The binder covers a mixed surface on a DUF6894 family protein from Neorhizobium xiangyangii: one side of a helix, the strands beside it and the nearby loops, where hydrophobic side chains lie among many acidic ones. Nobody has measured binding here; every structure and effect described is a computational prediction.

The target sequence: MPKFYFHIRTPLELDRDEIGTECASVEEATLQAVRAAREIISEWIKEGSPVDGEVFEIADEQGEVVATVPFASIAQQH

The starting nanobody, numbered sequentially: QVQLVESGGGLVQAEGSLRLSCLVSGDSIRMIILGWYRQAPGKQREFVARILASSFIKYADSVRGRFTISKDNSKKTLYLQMGSLQPEDTAVYYCRLLGGGSYWGQGTQVTVSS

In silico complex, binder last:
Amino acid sequence: MPKFYFHIRTPLELDRDEIGTECASVEEATLQAVRAAREIISEWIKEGSPVDGEVFEIADEQGEVVATVPFASIAQQH
Amino acid sequence: QVQLVESGGGLVQAEGSLRLSCLVSGDSIRMIILGWYRQAPGKQREFVARILASSFIKYADSVRGRFTISKDNSKKTLYLQMGSLQPEDTAVYYCRLLGGGSYWGQGTQVTVSS
């Protein structure tokens, strides 16, 4: 299965996912990123650290960003 | 003016355990992207583990199953529980925070003797 890397883009710099995750497709990787972001954001809010410009940048094995999931778009779904 | 201070390093026998702590101090701290890195003599600093949430943790392959990262935001502390330690784990361990700023600790020495 292809590997995808779930990097976190912040306003300051990119926090790299050095390990990656096997997903069947970009679409599946994006769905996993949305689910992960929802859970991450919930925990951050409970700890008093609301979203501030963070984005999943999903990269393939060649390092190409093939999808993005802005945390703000997930947080605004309420 | 955020400071990261590691503690808990030391000398331990192979197969032993250590728990590292990283205390985050300062104003207006966002404890959102936290990690541990290490640097052995003569080597580049390498990734060990990172935590964004209890549900989103990553480990380097060389430590998976032996090390556990965790955080306690109420205590502003990041932890690394290290088990089944081997001489190859000998390094200076650094904590890292990316949140509101990009910060590194000054490191704590871990030495594993055979």
């Amino acid at each position: 299965m292809p590997k995808f890397y779930f990097h976190i883009r912040t306003p300051l710099e990119l926090d790299r996912d050095e390990i990656g995750t096997e997903c069947a497709s970009v679409e599946e990787a994006t769905l996993q990123a949305v689910r992960a972001a929802r859970e991450i954001i919930s925990e951050w809010i409970k700890e008093g650290s609301p979203v501030d410009g963070e984005v999943f940048e999903i990269a393939d094995e060649q390092g190409e960003v093939v999808a993005t999931v802005p945390f703000a778009s997930i947080a605004q779904q309420h | 003016q955020v400071q990261l201070v590691e503690s808990g390093g030391g000398l331990v026998q192979a197969e032993g355990s250590l728990r590292l702590s990283c205390l985050v101090s300062g104003d207006s701290i966002r404890m959102i992207i936290l990690g541990w890195y290490r640097q052995a003599p003569g080597k580049q600093r390498e990734f060990v583990a990172r935590i964004l949430a209890s549900s989103f943790i990553k480990y380097a392959d060389s430590v998976r199953g032996r090390f556990t990262i965790s955080k306690d935001n109420s205590k502003k502390t990041l932890y690394l529980q290290m088990g089944s330690l081997q001489p190859e784990d000998t390094a200076v361990y650094y904590c890292r925070l990316l949140g509101g700023g990009s910060y590194w600790g000054q490191g704590t020495q871990v030495t594993v003797s055979s």

Each mutant is compared with the template, the best design up to that point. Replacements are always in the binder.

Is A53V likely to harm binding, given that Ala53 in CDR2 sits against the target's helix at Ile40 and Glu43?

Yes, it is likely very harmful, and is dropped. The mutant cannot be placed reliably on the target. Alanine probably fills a tight space that has no room for a branched side chain.

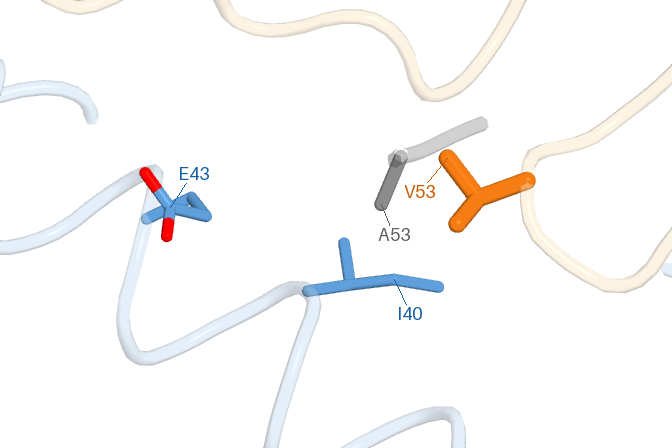
A53V beside target Ile40 and Glu43, with the old side chain gray, the new one orange and target residues blue. Here and below, any dashes link polar atoms that lie close in one sampled model; some don't hold up in repeat predictions, and the text doesn't count them.

Ile33 in CDR1 rests on target Ile8 and Asp15. I would be grateful to learn whether I33R is expected to keep, gain or lose binding.

It is likely to keep it, and the template stands. In a shifted pose, the arginine forms a salt bridge with target Asp15 and hydrogen bonds to the backbone of Phe6 and Asp15. The binder's Arg50 switches from Asp15 to Asp17, so the gains and losses may cancel.

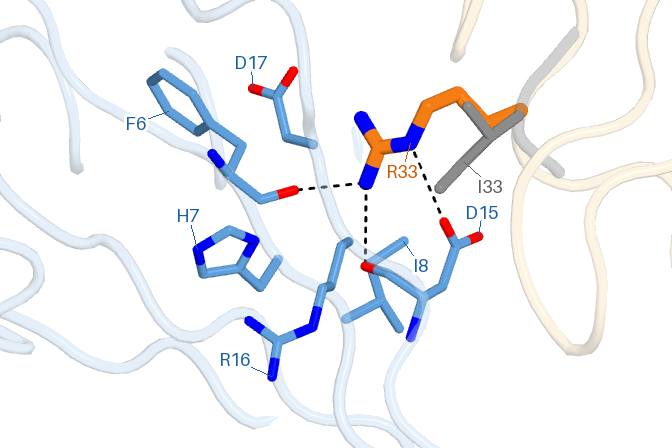
Overlaid poses for I33R near target Phe6, Ile8, Asp15 and Asp17.

Arg30 in CDR1 makes a salt bridge with target Glu54 and a hydrogen bond to the Pro50 backbone. Can you tell me whether R30G improves or worsens binding?

It worsens predicted binding greatly and is discarded. The nanobody docks differently, with Gly30 only grazing target Asp17 and Ile19. Losing the long, charged side chain apparently removes an anchor.

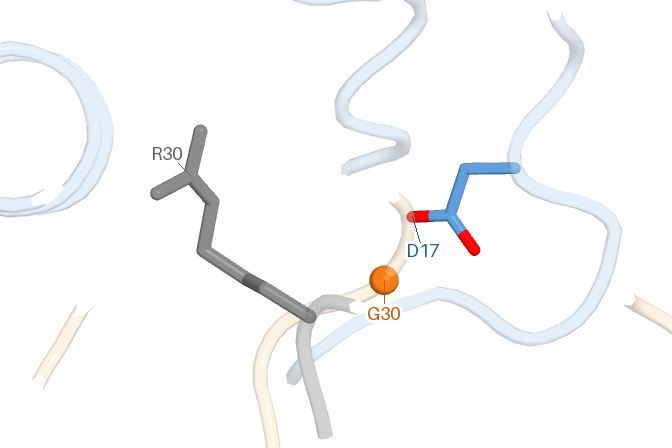
Overlaid poses for R30G, with target Asp17.

Arg50 in CDR2 pairs with target Asp15 and hydrogen bonds to the Arg16 backbone. Is R50K likely to be harmful?

No, it is likely beneficial, and this mutant becomes the template. Lysine keeps the positive charge and both interactions, so the contacts do not explain the gain.

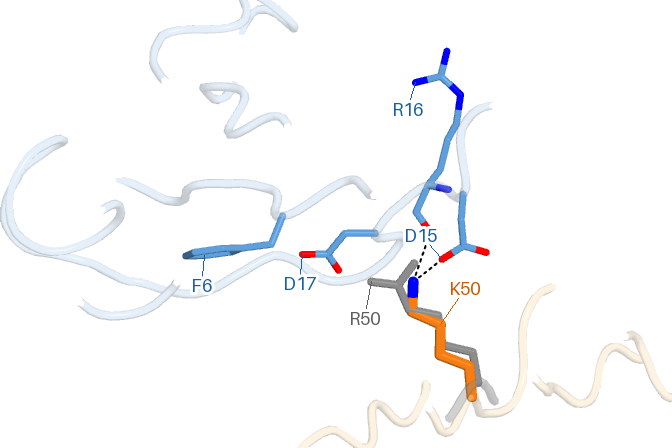
R50K near target Asp15, Arg16 and Asp17.

Are L52M, L98Y and G99F together expected to keep, gain or lose binding? Leu52 nestles among target Ile8, Ile40 and Trp44. In CDR3, Leu98 lies along target Thr10, Leu12, Glu13 and Asp15, while Gly99 just brushes Leu12.

They are likely to lose much of it, and none is retained. No dependable complex emerges. The added CDR3 bulk may be hard to accommodate, but no single replacement can be blamed.

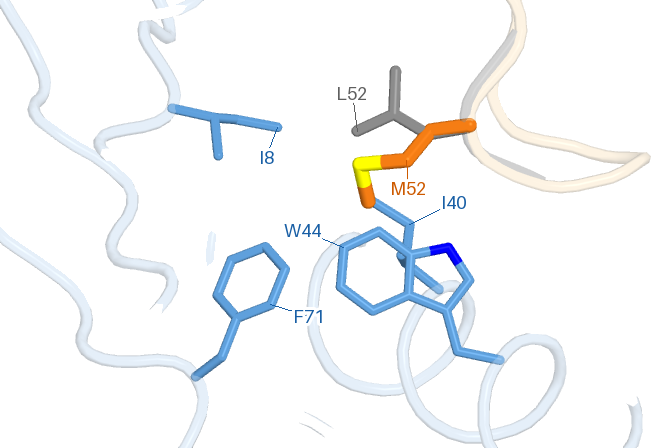
L52M laid onto the template's pose, with target Ile8, Ile40, Trp44 and Phe71.

The binder's Phe56 in CDR2 contacts Ala36, Ile40 and the target's own Phe56. Does F56Y improve or worsen binding?

It worsens the prediction and is set aside. The tyrosine hydrogen bonds to the target's Phe6 backbone but leaves Ala36 and Ile40, and binder Leu52 loses its hold on Trp44. In this template, satisfying the hydroxyl may cost good hydrophobic contact.

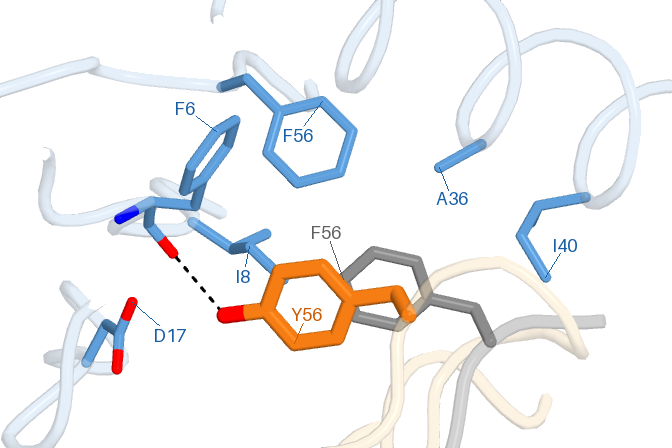
F56Y among target Phe6, Ala36, Ile40 and Phe56.

Ser55 in CDR2 touches and hydrogen bonds to Glu39 on the target's helix. Is S55R likely to harm binding?

Yes, likely severely, so serine stays. The mutant finds no credible docking position. Arginine would complement the nearby acids, but is probably too large this close to the helix.

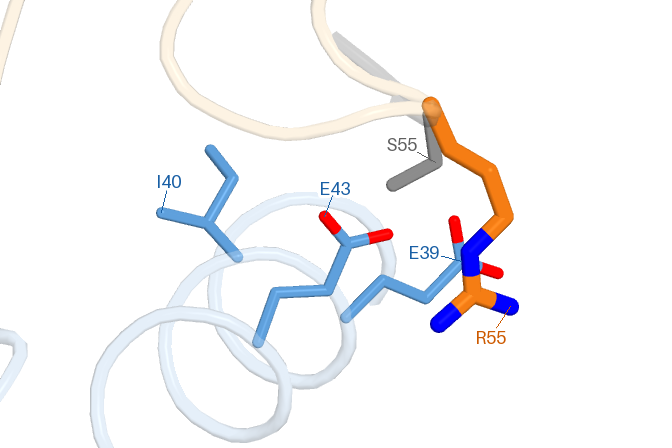
S55R laid onto the template's pose, with target Glu39, Ile40 and Glu43.

Gly100 in CDR3 makes only glancing contact with target Leu12. Should we expect G100E to keep, gain or lose binding?

It is likely to keep it, leaving the template unchanged. Glutamate also just skims Leu12, presumably too far out to matter much, although binder Arg30 picks up a salt bridge with target Asp52.

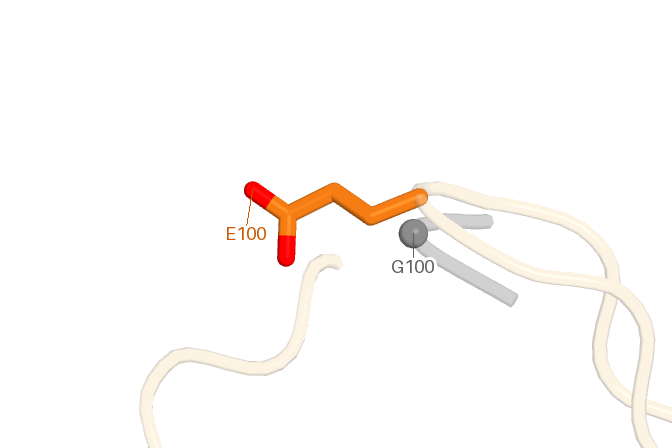
G100E, with no target residue close enough to be drawn.

Ser54 in CDR2 hydrogen bonds to target Glu43 through both backbone and side chain. Can you tell me whether S54D improves or worsens binding?

Neither; it is predicted to be neutral and is not adopted. Aspartate puts a like charge near Glu43, yet the backbone bond survives and may be the one that matters more.

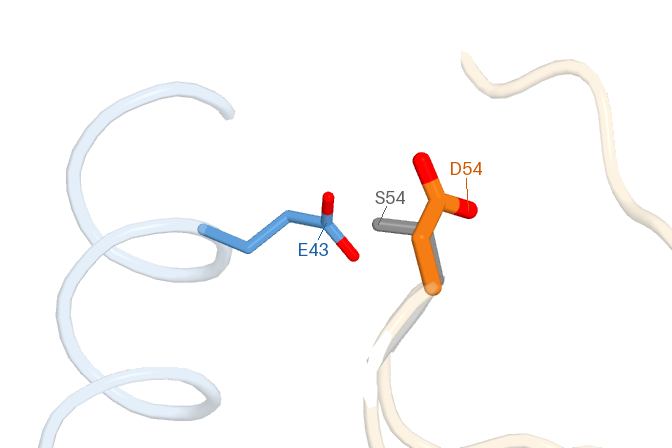
S54D beside target Glu43.

Is combining I32N, F56Y and G100E likely to be harmful? Ile32 in CDR1 leans on target Trp44, binder Phe56 meets target Ala36, Ile40 and Phe56, and Gly100 is at the edge of Leu12.

No, it is likely beneficial, and all three enter the template. Each new residue keeps its predecessor's partners. Binder Ser55 moves its hydrogen bonding from Glu39 to Glu43, and Arg30 gains a salt bridge with Asp52. Since F56Y alone fared worse and G100E was neutral, Asn32 or the combination may be responsible, but I32N is never tested alone.

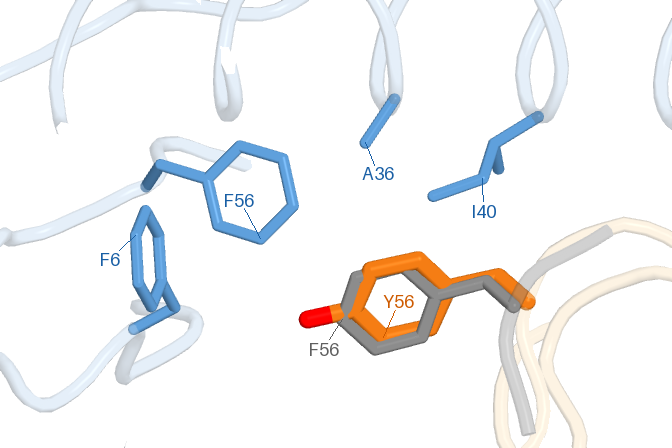
F56Y in the triple mutant, with target Phe6, Ala36, Ile40 and Phe56.

Leu98 now lies against target Thr10, Leu12 and Glu13. I would be grateful to know whether L98F is expected to keep, gain or lose binding.

It is likely to keep it, and leucine remains. The ring trades Leu12 for Leu14 and Asp15, while binder Ser102 loses its hydrogen bond to Glu13. This stretch seems to accept a larger group without rewarding it.

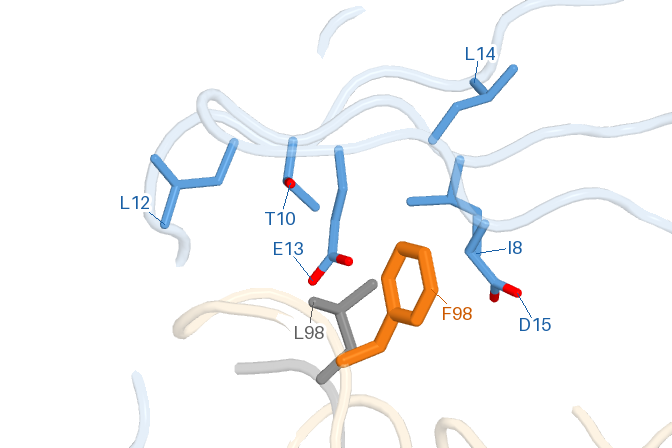
L98F along target Thr10, Leu12, Glu13, Leu14 and Asp15.

The binder's Tyr56 sits against target Ala36, Ile40 and Phe56. Does Y56V improve or worsen binding?

It sharply worsens predicted binding and is rejected. The nanobody adopts another pose, with the valine against target Thr10 and Trp44. Valine is probably too short for a site that either aromatic ring can fill.

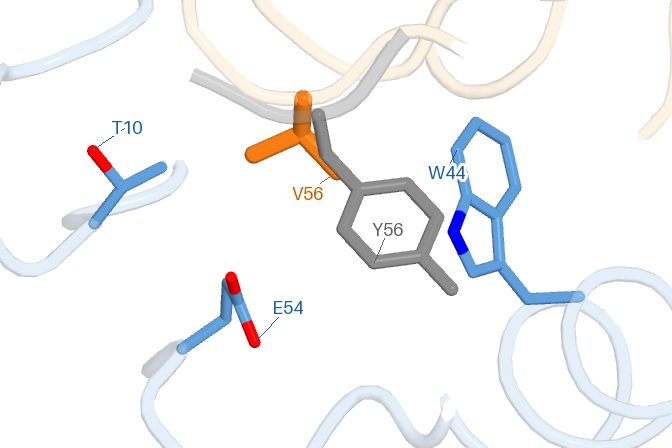
Overlaid poses for Y56V, with target Thr10, Trp44 and Glu54.

Leu52 in CDR2 contacts target Ile8, Ile40 and Trp44, and its backbone hydrogen bonds to Trp44. Is L52Y likely to be harmful?

No, it is likely neutral, and the template stays. Tyrosine keeps Ile8, Ile40 and the backbone bond, and adds a hydrogen bond to Asp15. Binder Lys58 gains a salt bridge with Asp17, but Ser55 lets go of Glu43, which may offset these additions.

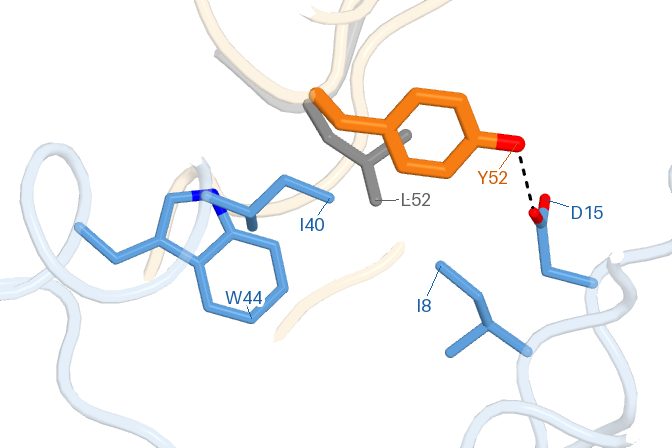
L52Y among target Ile8, Asp15, Ile40 and Trp44.

Gly99 in CDR3 scarcely reaches target Leu12. Is G99E expected to keep, gain or lose binding?

It is likely to gain, and joins the template. The backbone of Glu99 hydrogen bonds to target Thr10, and binder Asn32 gains a bond to Ser49, though salt bridges to Asp52 and Glu47 disappear. With no contact from the new charge, the benefit may come from restraining a flexible loop.

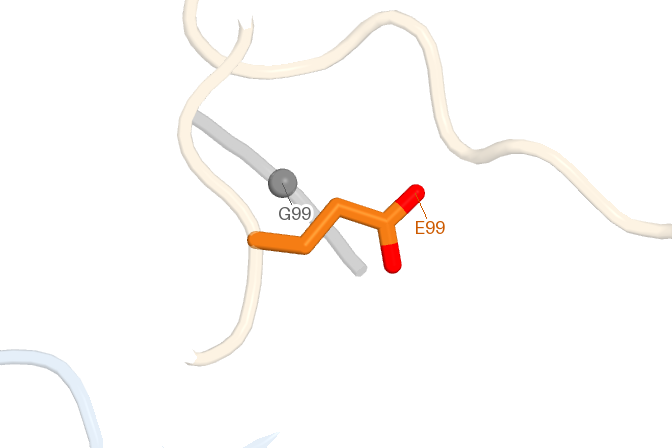
G99E, with no target residue near enough to be drawn.

Arg30 lies against target Pro50 and Asp52, bonding to the Pro50 backbone and pairing with Glu54. Can you tell me whether R30N improves or worsens binding?

It worsens the prediction greatly and is not kept. The pose changes, leaving Asn30 faintly touching target Asp17 and Ile19. Asparagine can donate hydrogen bonds, but lacks the reach and charge that this loop appears to need.

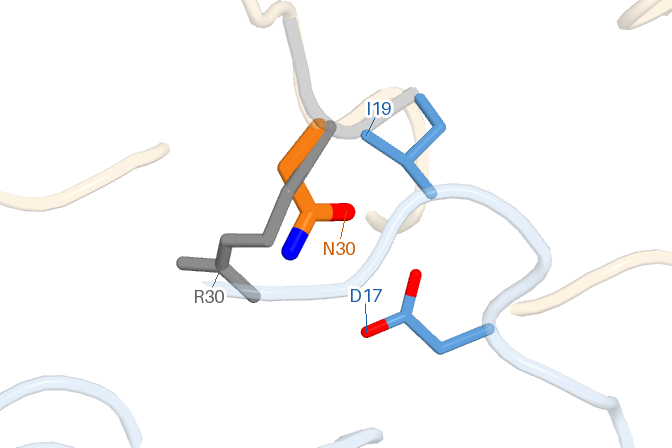
Overlaid poses for R30N, with target Asp17 and Ile19.

Is R30T, which replaces that same arginine beside target Pro50, Asp52 and Glu54, likely to harm binding?

Yes, it is likely very harmful, so arginine stays. No trustworthy pose is found. Like glycine and asparagine, threonine is short and uncharged, and presumably cannot hold the Glu54 loop.

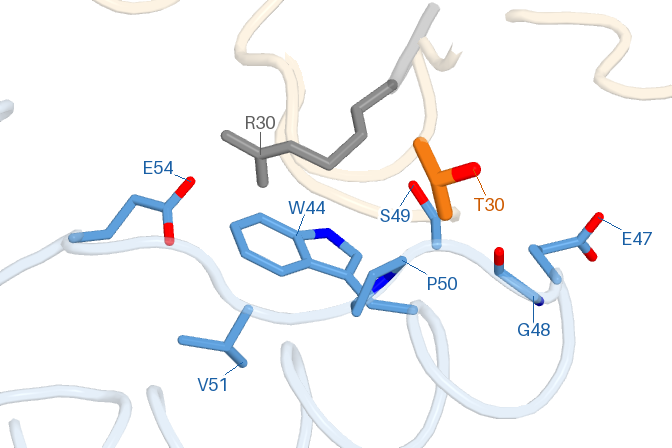
R30T laid onto the template's pose, near target Pro50, Val51 and Glu54.

The best design overall carries I32N, R50K, F56Y, G99E and G100E. It is predicted to bind far better than the start, with a confidently modelled interface.

Its sequence: QVQLVESGGGLVQAEGSLRLSCLVSGDSIRMNILGWYRQAPGKQREFVAKILASSYIKYADSVRGRFTISKDNSKKTLYLQMGSLQPEDTAVYYCRLLEEGSYWGQGTQVTVSS

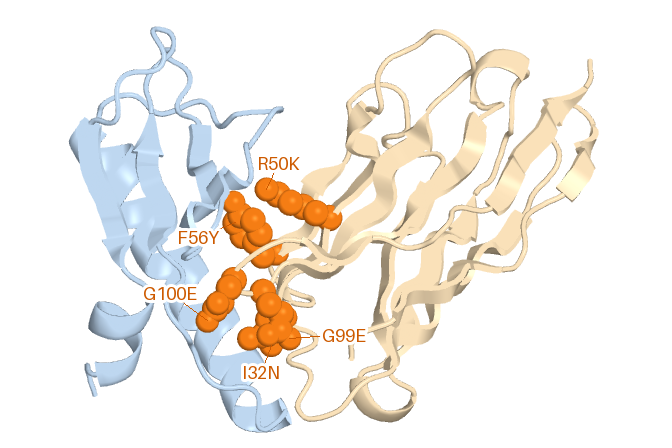
The final complex, with the target pale blue, the binder pale orange and side chains that differ from the start as orange spheres.

What does this target want from a binder?

The predictions favor a hydrophobic center held by polar anchors. Binder position 52 takes leucine or tyrosine against target Ile8 and Ile40, and position 56 needs an aromatic ring against target Ala36, Ile40 and Phe56, with tyrosine favored only alongside other replacements. Small residues at 53 to 55 fit the helix and let the backbone bond to Glu43.

Around that center, the models favor binder Arg30 reaching target Glu54, Lys50 pairing with Asp15, and Asn32 beside Trp44 and Ser49. In CDR3, glutamates at 99 and 100 offer backbone bonds to target Thr10, while Arg96, untested here, pairs with Glu13 and Asp15.

The things to avoid are short, uncharged residues at 30, extra bulk at 53 or 55, and loss of the ring at 56. Although the surface is acidic, neither added arginine improves predicted binding, so position appears to matter more than net charge.